# Side-chain changes in a minibinder against a DsrE family protein

The target is a DsrE family protein from *Saccharophagus degradans*.

Target sequence: MKWAVSLLLFISIGAWADSFKVVYHVNEPEKVKLLISSVEELLNVTPDSIIEVVVHGPGIIRLSKSDSGSSDVKALINRGVKVGACSISMLKRGLNPRLMVNGVVQLEQGGVFRVLELQKLGYYYIKI

Starting binder sequence: NEEQELIENLIFILIRIFARKLRESEEEGEDEEEEEEFRRMFFRVIRVLFRRAIRAGNRDLRERVIRAFRREVGDEEEVERLERVLQ

This is the structural model for those sequences.
């Protein structure tokens, strides 16, 4: 009974103390890999964190099915990370939504506006 | 105002890009379903930007956007679709 109580306390303390709501924001293609690894690191430490990724500008090309990092994007989505592409950036570059990894969400309001919406909802903001 | 003007400029830029993309797709013998996915994204974005720009009830903007779209795209079926989006 005494060790069982100690075990429950450790579990409760860990889960309660390490949950965040975070929006990661990136626009440079060469930084998308760093973003992905940063999100994975946070989830490894705080698996209950709620994470959204906002990609806009030229960085959206890294969300394509044909991109070498596409399996990493899919892995994030499968872990419950919401990955959004700025639809204004998509249009400016002539990119069809069909080209994106399945599960990538179109941010029709625009990437910057999505970041603002999330900050109003209490999300921490990390620009990569 | 400045914010409304910036959004308007973006709408007109996106119309020109859309018109160019449609011409390129038609010349290349496009996949009709793929082209429709791109069209759907465009009209949804335009709807959001337009609603944001007309917060003050600027009826003149609607007519200017439709006129520019008709000039750039030229397809009356697409114009009718835009008119429905901008209600």
């Amino acid at each position: 009974m005494k060790w069982a109580v100690s075990l429950l306390l450790f579990i409760s303390i860990g889960a309660w103390a390490d949950s965040f709501k975070v929006v990661y924001h990136v626009n440079e293609p060469e930084k998308v890999k760093l973003l992905i690894s940063s999100v994975e690191e946070l989830l490894n430490v705080t698996p209950d964190s709620i994470i959204e990724v906002v990609v806009h500008g030229p960085g959206i090309i890294r969300l394509s099915k044909s991109d070498s990092g596409s399996s990493d994007v899919k892995a994030l989505i499968n872990r419950g990370v919401k990955v959004g592409a700025c639809s204004i950036s998509m249009l400016k570059r002539g990119l069809n939504p069909r080209l994106m990894v399945n599960g990538v969400v179109q941010l029709e309001q625009g990437g910057v506006f999505r970041v603002l919406e999330l900050q109003k909802l209490g999300y921490y903001y990390i620009k990569i | 105002n400045e914010e409304q003007e910036l959004i308007e400029n973006l709408i007109f830029i996106l119309i020109r890009i859309f018109a160019r993309k449609l011409r390129e797709s038609e010349e290349e013998g496009e996949d009709e379903e793929e082209e429709e996915e791109f069209r759907r994204m465009f009209f949804r974005v335009i709807r959001v930007l337009f609603r944001r720009a007309i917060r003050a009830g600027n009826r003149d903007l609607r007519e200017r956007v439709i006129r520019a779209f008709r000039r750039e795209v030229g397809d009356e079926e697409e114009v009718e679709r835009l008119e429905r989006v901008l209600q």

All structures and shifts in binding described here are computed predictions, unconfirmed by measurement.

## Phe38Val

The binder containing Phe38Val is predicted to bind much more loosely than its parent, the starting sequence. Phe38, in helix 2, rests against target Leu91, Gly94, Leu95 and Asn96. Valine reaches only Asn96, and binder Phe42 also loses contact with Leu91. This patch appears to need a large side chain.

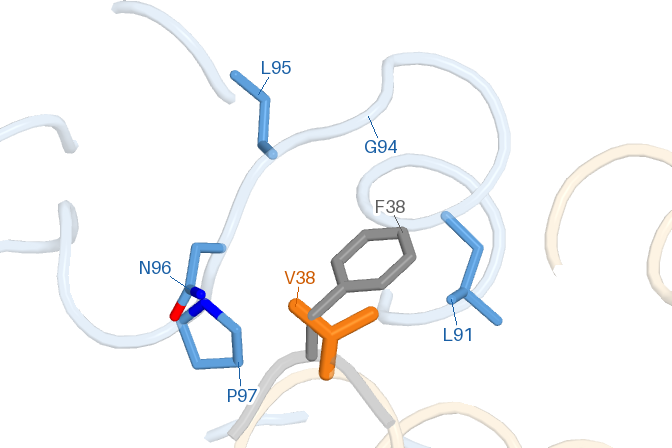
Phe38Val beside target Leu91, Gly94, Leu95 and Asn96, with the old side chain gray, the new one orange and target residues blue. Each close-up shows one of several predicted models, with close polar atoms joined by dashes; the text follows the consensus of the predictions, so the two can differ.

## Leu14Arg

In silico, Leu14Arg should sharply lower affinity. Leu14, in helix 1, lies against target Leu91, whereas the variant cannot be placed reliably on the target. A charged group probably suits this nonpolar contact poorly.

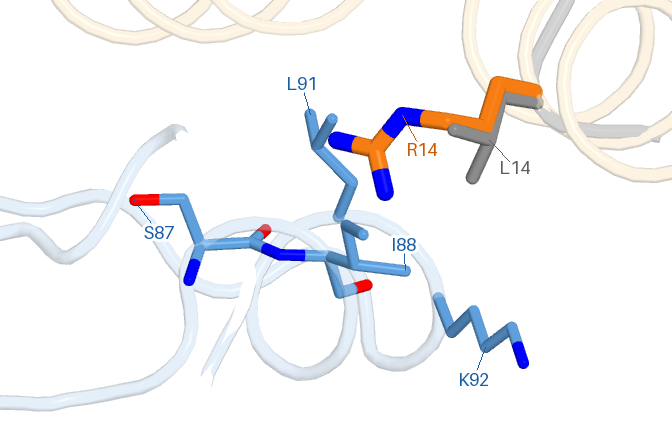
Leu14Arg overlaid on the parent pose, near target Ile88 and Leu91.

## Val45Lys

Val45Lys is computed to be a strongly affinity-reducing change. Val45, in helix 2, fits against target Ser87, Leu91 and Glu108. Lysine might seem a partner for Glu108, but no dependable binding position emerges, perhaps because the site favors a compact, nonpolar side chain.

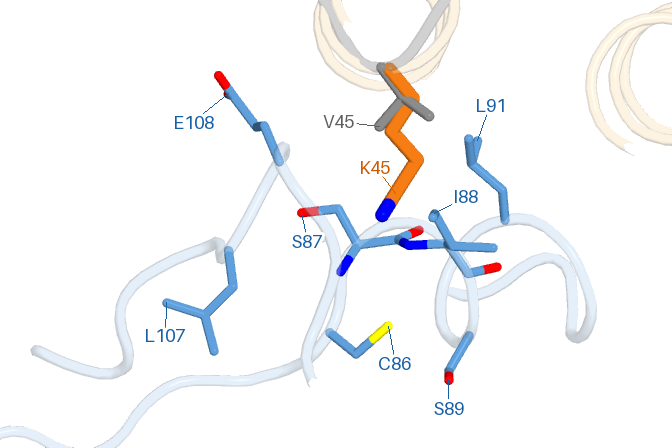
Val45Lys overlaid on the parent pose, near target Ser87, Leu91 and Glu108.

## Glu34Val, Glu35Asp, Arg44Met and Arg52His

The modeled complex suggests that these helix 2 changes loosen binding. Val34 keeps a backbone hydrogen bond to target Asn96 but loses packing against Asn96 and Arg98. Met44 forfeits the salt bridge to target Glu108. His52 loses the hydrogen bond to the target's Gln109 backbone and only grazes Phe113, while position 35 remains peripheral. Any of these losses could contribute.

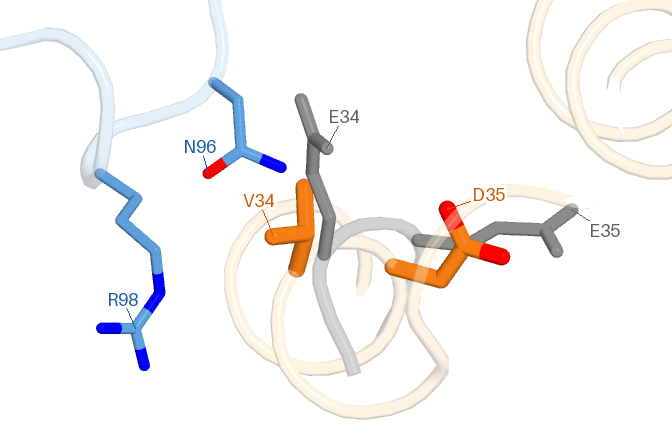
Glu34Val and Glu35Asp beside target Asn96 and Arg98.

## Glu33Trp and Met41His

The sequence containing Glu33Trp and Met41His is expected to bind about as tightly as the parent, which is retained. Trp33 gives up a salt bridge to target Arg98. His41 preserves methionine's packing against target Ser87, Met90, Leu91 and Pro97, and adds hydrogen bonds to Ser87 and Gln106. Other contacts shift in both directions, so gains and losses may cancel.

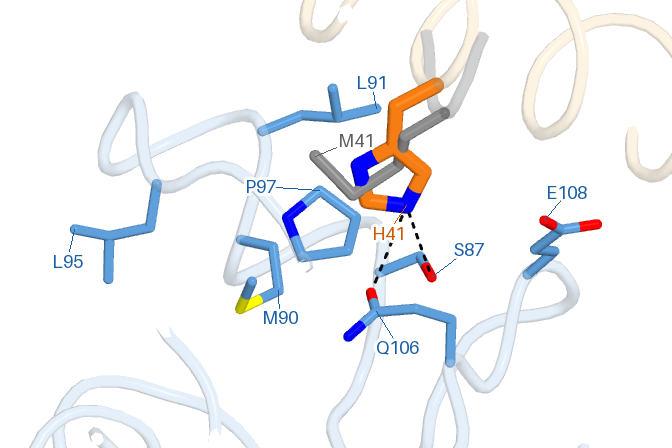
Met41His among target Ser87, Met90, Leu91, Pro97 and Gln106.

## Phe38Asn and Met41Ile

In silico, this pair should greatly lower affinity. Both original residues contact target Leu91, and the variant's placement is uncertain. Asparagine removes the aromatic ring, while isoleucine branches close to the backbone and may fit poorly. Their separate effects are unknown.

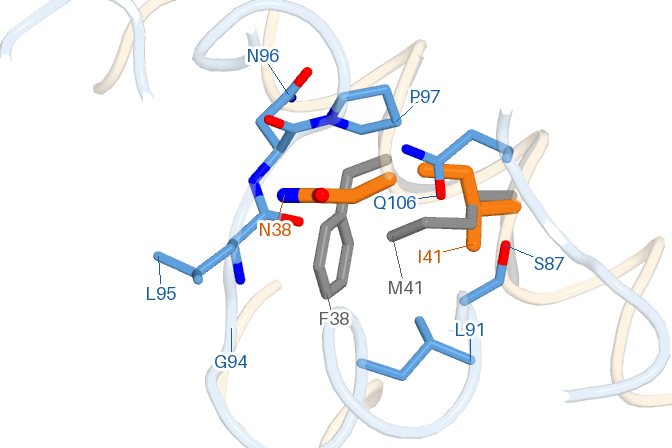
Phe38Asn and Met41Ile overlaid on the parent pose, near target Leu91, Leu95 and Pro97.

## Glu34Asp and Glu37Ser

This variant is predicted to enhance affinity and becomes the parent sequence. Glu37 originally forms a salt bridge with target Arg98. Now Asp34 makes such a bridge while keeping its backbone hydrogen bond to target Asn96, and Ser37 adds a hydrogen bond to Asn96. Together, the shorter side chains seem to match this polar patch better.

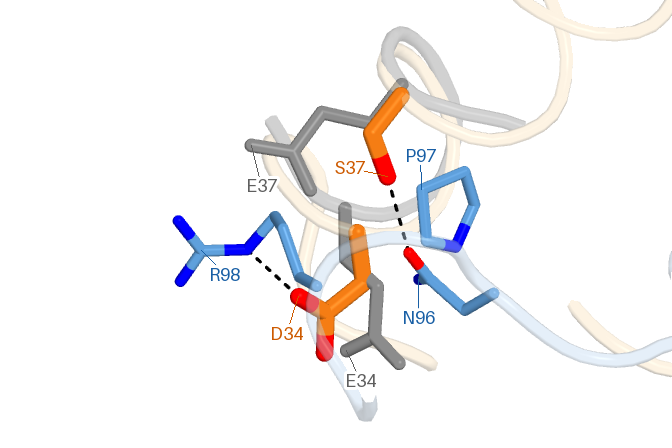
Glu34Asp and Glu37Ser beside target Asn96, Pro97 and Arg98.

## Phe42Ile

The modeled complex suggests that Phe42Ile loosens binding greatly. Either side chain touches target Leu91 from helix 2, but contacts vanish elsewhere: binder Leu10 with target Ile88, binder Lys21 with the target's Gly94 backbone, and binder Asp34's packing with target Asn96. The ring may help hold both helices in register.

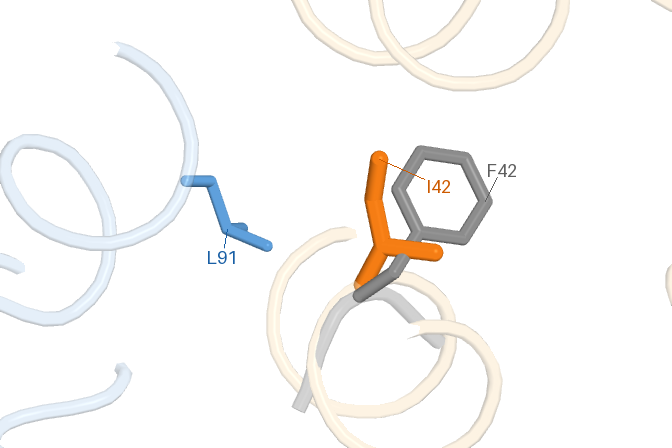
Phe42Ile beside target Leu91.

## Leu14Gln, Glu35Leu, Met41Ile and Arg52Lys

The sequence containing these changes is predicted to bind far more loosely, with no trustworthy arrangement on the target. Leu14 and Met41 both cover target Leu91 in the parent, Arg52 engages Gln109 and Phe113, and Glu35 only brushes Asn96. Disturbed packing around Leu91 is a plausible cause, though no change is isolated.

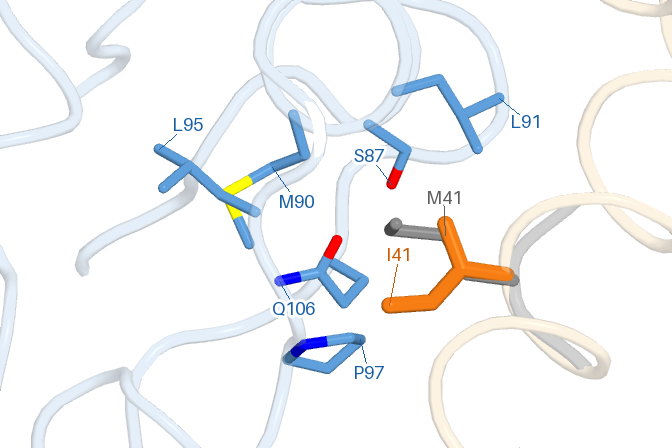
Met41Ile overlaid on the parent pose, near target Ser87, Met90, Leu91 and Pro97.

## Leu10Glu, Glu33Asp, Asp34Asn and Met41Lys

In silico, this combination should lower affinity severely. The variant has no reliable pose, so explanations rest on the parent. Charges replace Leu10, which meets target Ile88 from helix 1, and Met41, which occupies a largely nonpolar site. Both acids paired with target Arg98 also change, one shortened and the other neutralized.

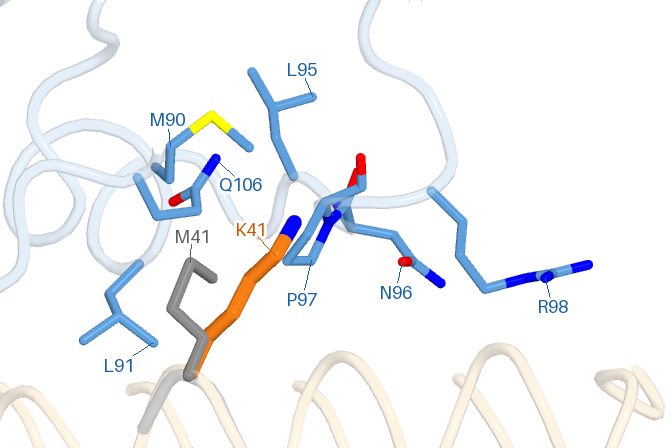
Met41Lys overlaid on the parent pose, near target Met90, Leu91 and Pro97.

## Asp34Thr and Val45Arg

This pair is computed to be strongly affinity-reducing, leaving the complex poorly defined. Threonine cannot reproduce Asp34's salt bridge to target Arg98, and arginine puts a long, charged side chain where Val45 meets target Leu91. The latter echoes Val45Lys, although both changes may matter.

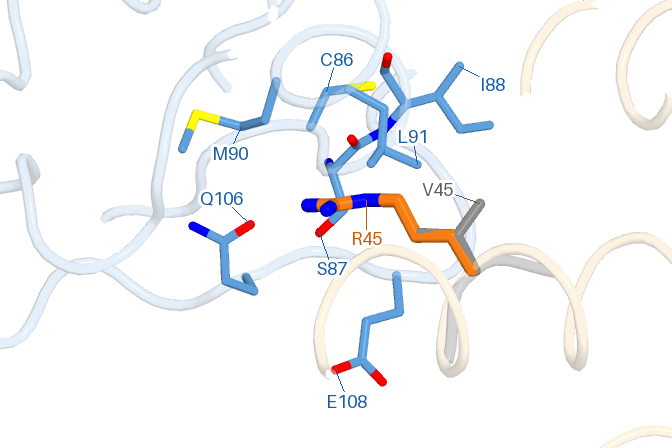
Val45Arg overlaid on the parent pose, near target Ser87, Leu91 and Glu108.

## Ile17Ala

The modeled complex suggests that Ile17Ala tightens binding, and it joins the parent sequence. Ile17, in helix 1, leans on target Lys92, whereas alanine only skims Leu91 and Lys92. Yet binder Leu14 now reaches target Ile88, binder Lys21 settles against target Gly94, and binder loop residue Glu30 hydrogen-bonds to target Asn96. Removing bulk may let the neighbors seat better.

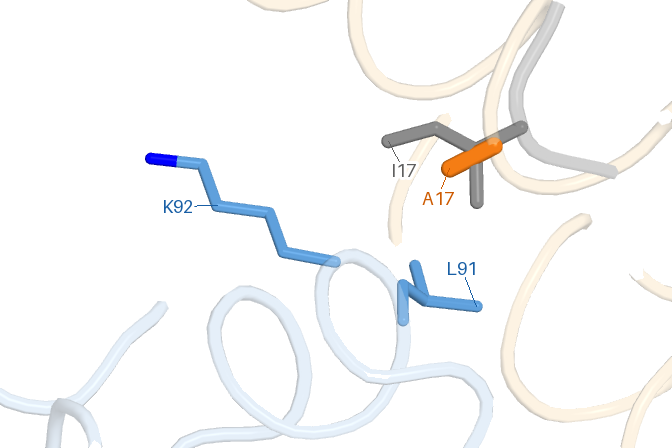
Ile17Ala beside target Leu91 and Lys92.

## Leu10Phe, Glu33Thr, Asp34Gln and Met41Ala

The sequence containing these changes is expected to bind much more loosely, and its position on the target is unresolved. It removes both acids that pair with target Arg98, strips away most of the Met41 side chain, and enlarges the residue facing target Ile88. The loss cannot be assigned to one change.

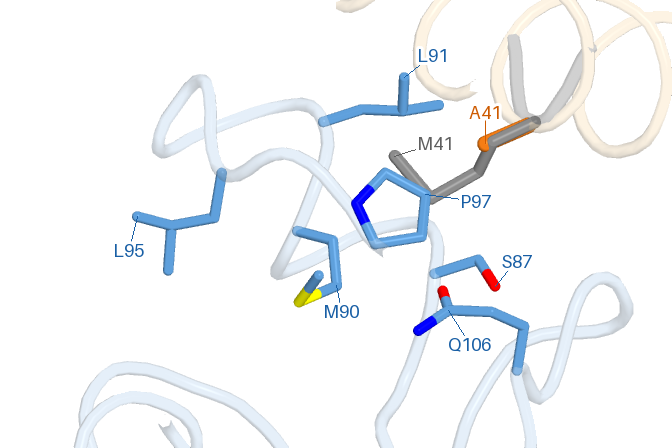
Met41Ala overlaid on the parent pose, near target Ser87, Met90, Leu91 and Pro97.

## Glu24Arg, Phe38Tyr, Ala56Leu and Asn58Ala

In silico, these changes should raise affinity, and all are carried forward. Tyr38 keeps the ring against target Leu91, Gly94 and Leu95, reaches Asn96, and adds a hydrogen bond to the Leu91 backbone. Binder positions 24, 56 and 58 make no lasting target contact before or after. Tyrosine is therefore the likeliest contributor, but indirect effects remain possible.

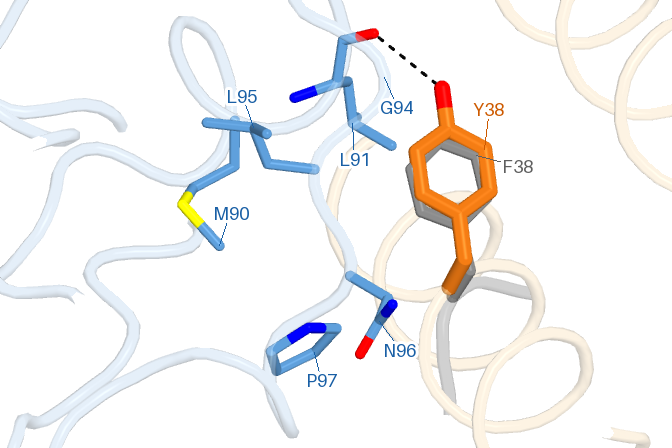
Phe38Tyr beside target Leu91, Gly94, Leu95 and Asn96.

## Leu14Glu and Phe42Leu

This variant is predicted to reduce affinity substantially. Both positions still touch target Leu91, but Glu14 loses Ile88. Binder Lys21 also releases target Gly94, and binder Glu30 loses its hydrogen bond to target Asn96. As in earlier variants, a charge at 14 or loss of the ring at 42 may unsettle the wider interface.

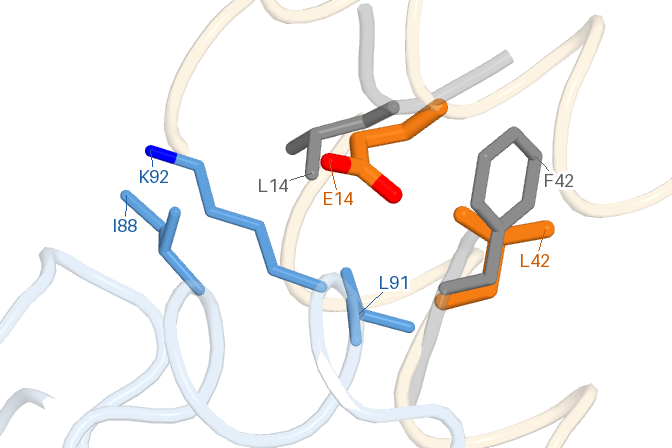
Leu14Glu and Phe42Leu beside target Ile88, Leu91 and Lys92.

## Tyr38Phe, Val45Met, Asp60Glu and Ala68Gln

The modeled complex suggests that this set loosens binding greatly. Phe38 loses the hydrogen bond to the target's Leu91 backbone and contact with Leu95 and Asn96. Met45 gains target Ile88, but binder Arg44 loses its salt bridge to target Glu108, and binder Glu30 its bond to target Asn96. Positions 60 and 68 make no persistent target contact. The missing hydroxyl and extra bulk at 45 may both contribute.

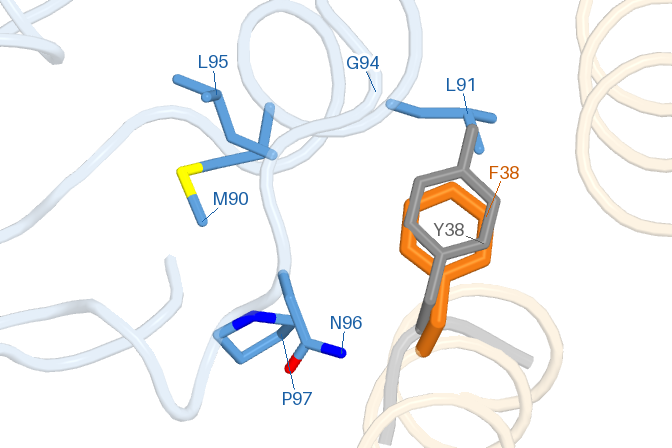
Tyr38Phe beside target Leu91, Gly94, Leu95 and Asn96.

## What the predictions favor

The best design carries Ile17Ala, Glu24Arg, Glu34Asp, Glu37Ser, Phe38Tyr, Ala56Leu and Asn58Ala. It is predicted to bind far more tightly than the starting sequence, with a confidently modeled interface.

Final binder sequence: NEEQELIENLIFILIRAFARKLRRSEEEGEDEEDEESYRRMFFRVIRVLFRRAIRLGARDLRERVIRAFRREVGDEEEVERLERVLQ

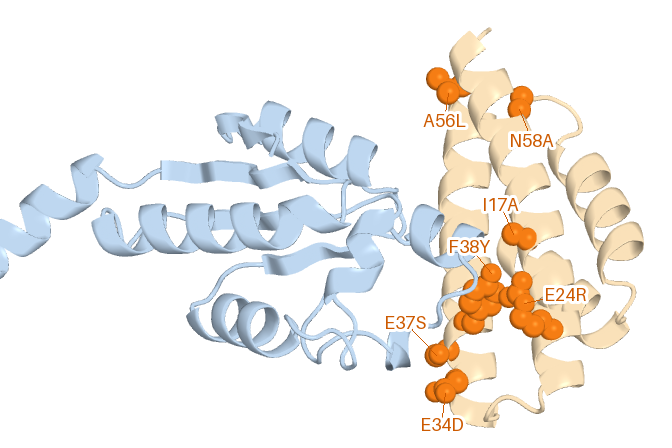
The final complex, with the target pale blue, the binder pale orange and side chains that differ from the start as orange spheres.

The predictions favor a largely nonpolar cluster around target Ile88 and Leu91, built from binder Leu10, Leu14, Tyr38, Met41, Phe42 and Val45. They prefer aromatic rings at 38 and 42, compact valine at 45 and small alanine at 17. Histidine appears tolerable at 41, though it is seen only alongside another change.

Around this cluster, the favored binder offers polar partners: Glu33 and Asp34, beside a small Ser37, for target Arg98; Glu30 for target Asn96; Lys21 for the target's Gly94 backbone; and Arg44 for target Glu108. Binder Val48 and Arg52 extend the interface to target Gln109 and Phe113.

The clearest changes to avoid are charges at binder positions 14 and 45 and smaller, nonaromatic side chains at 38 and 42. Charges at 10 or 41 and removal of the acid at 34 also look unfavorable, but that evidence comes only from combined changes.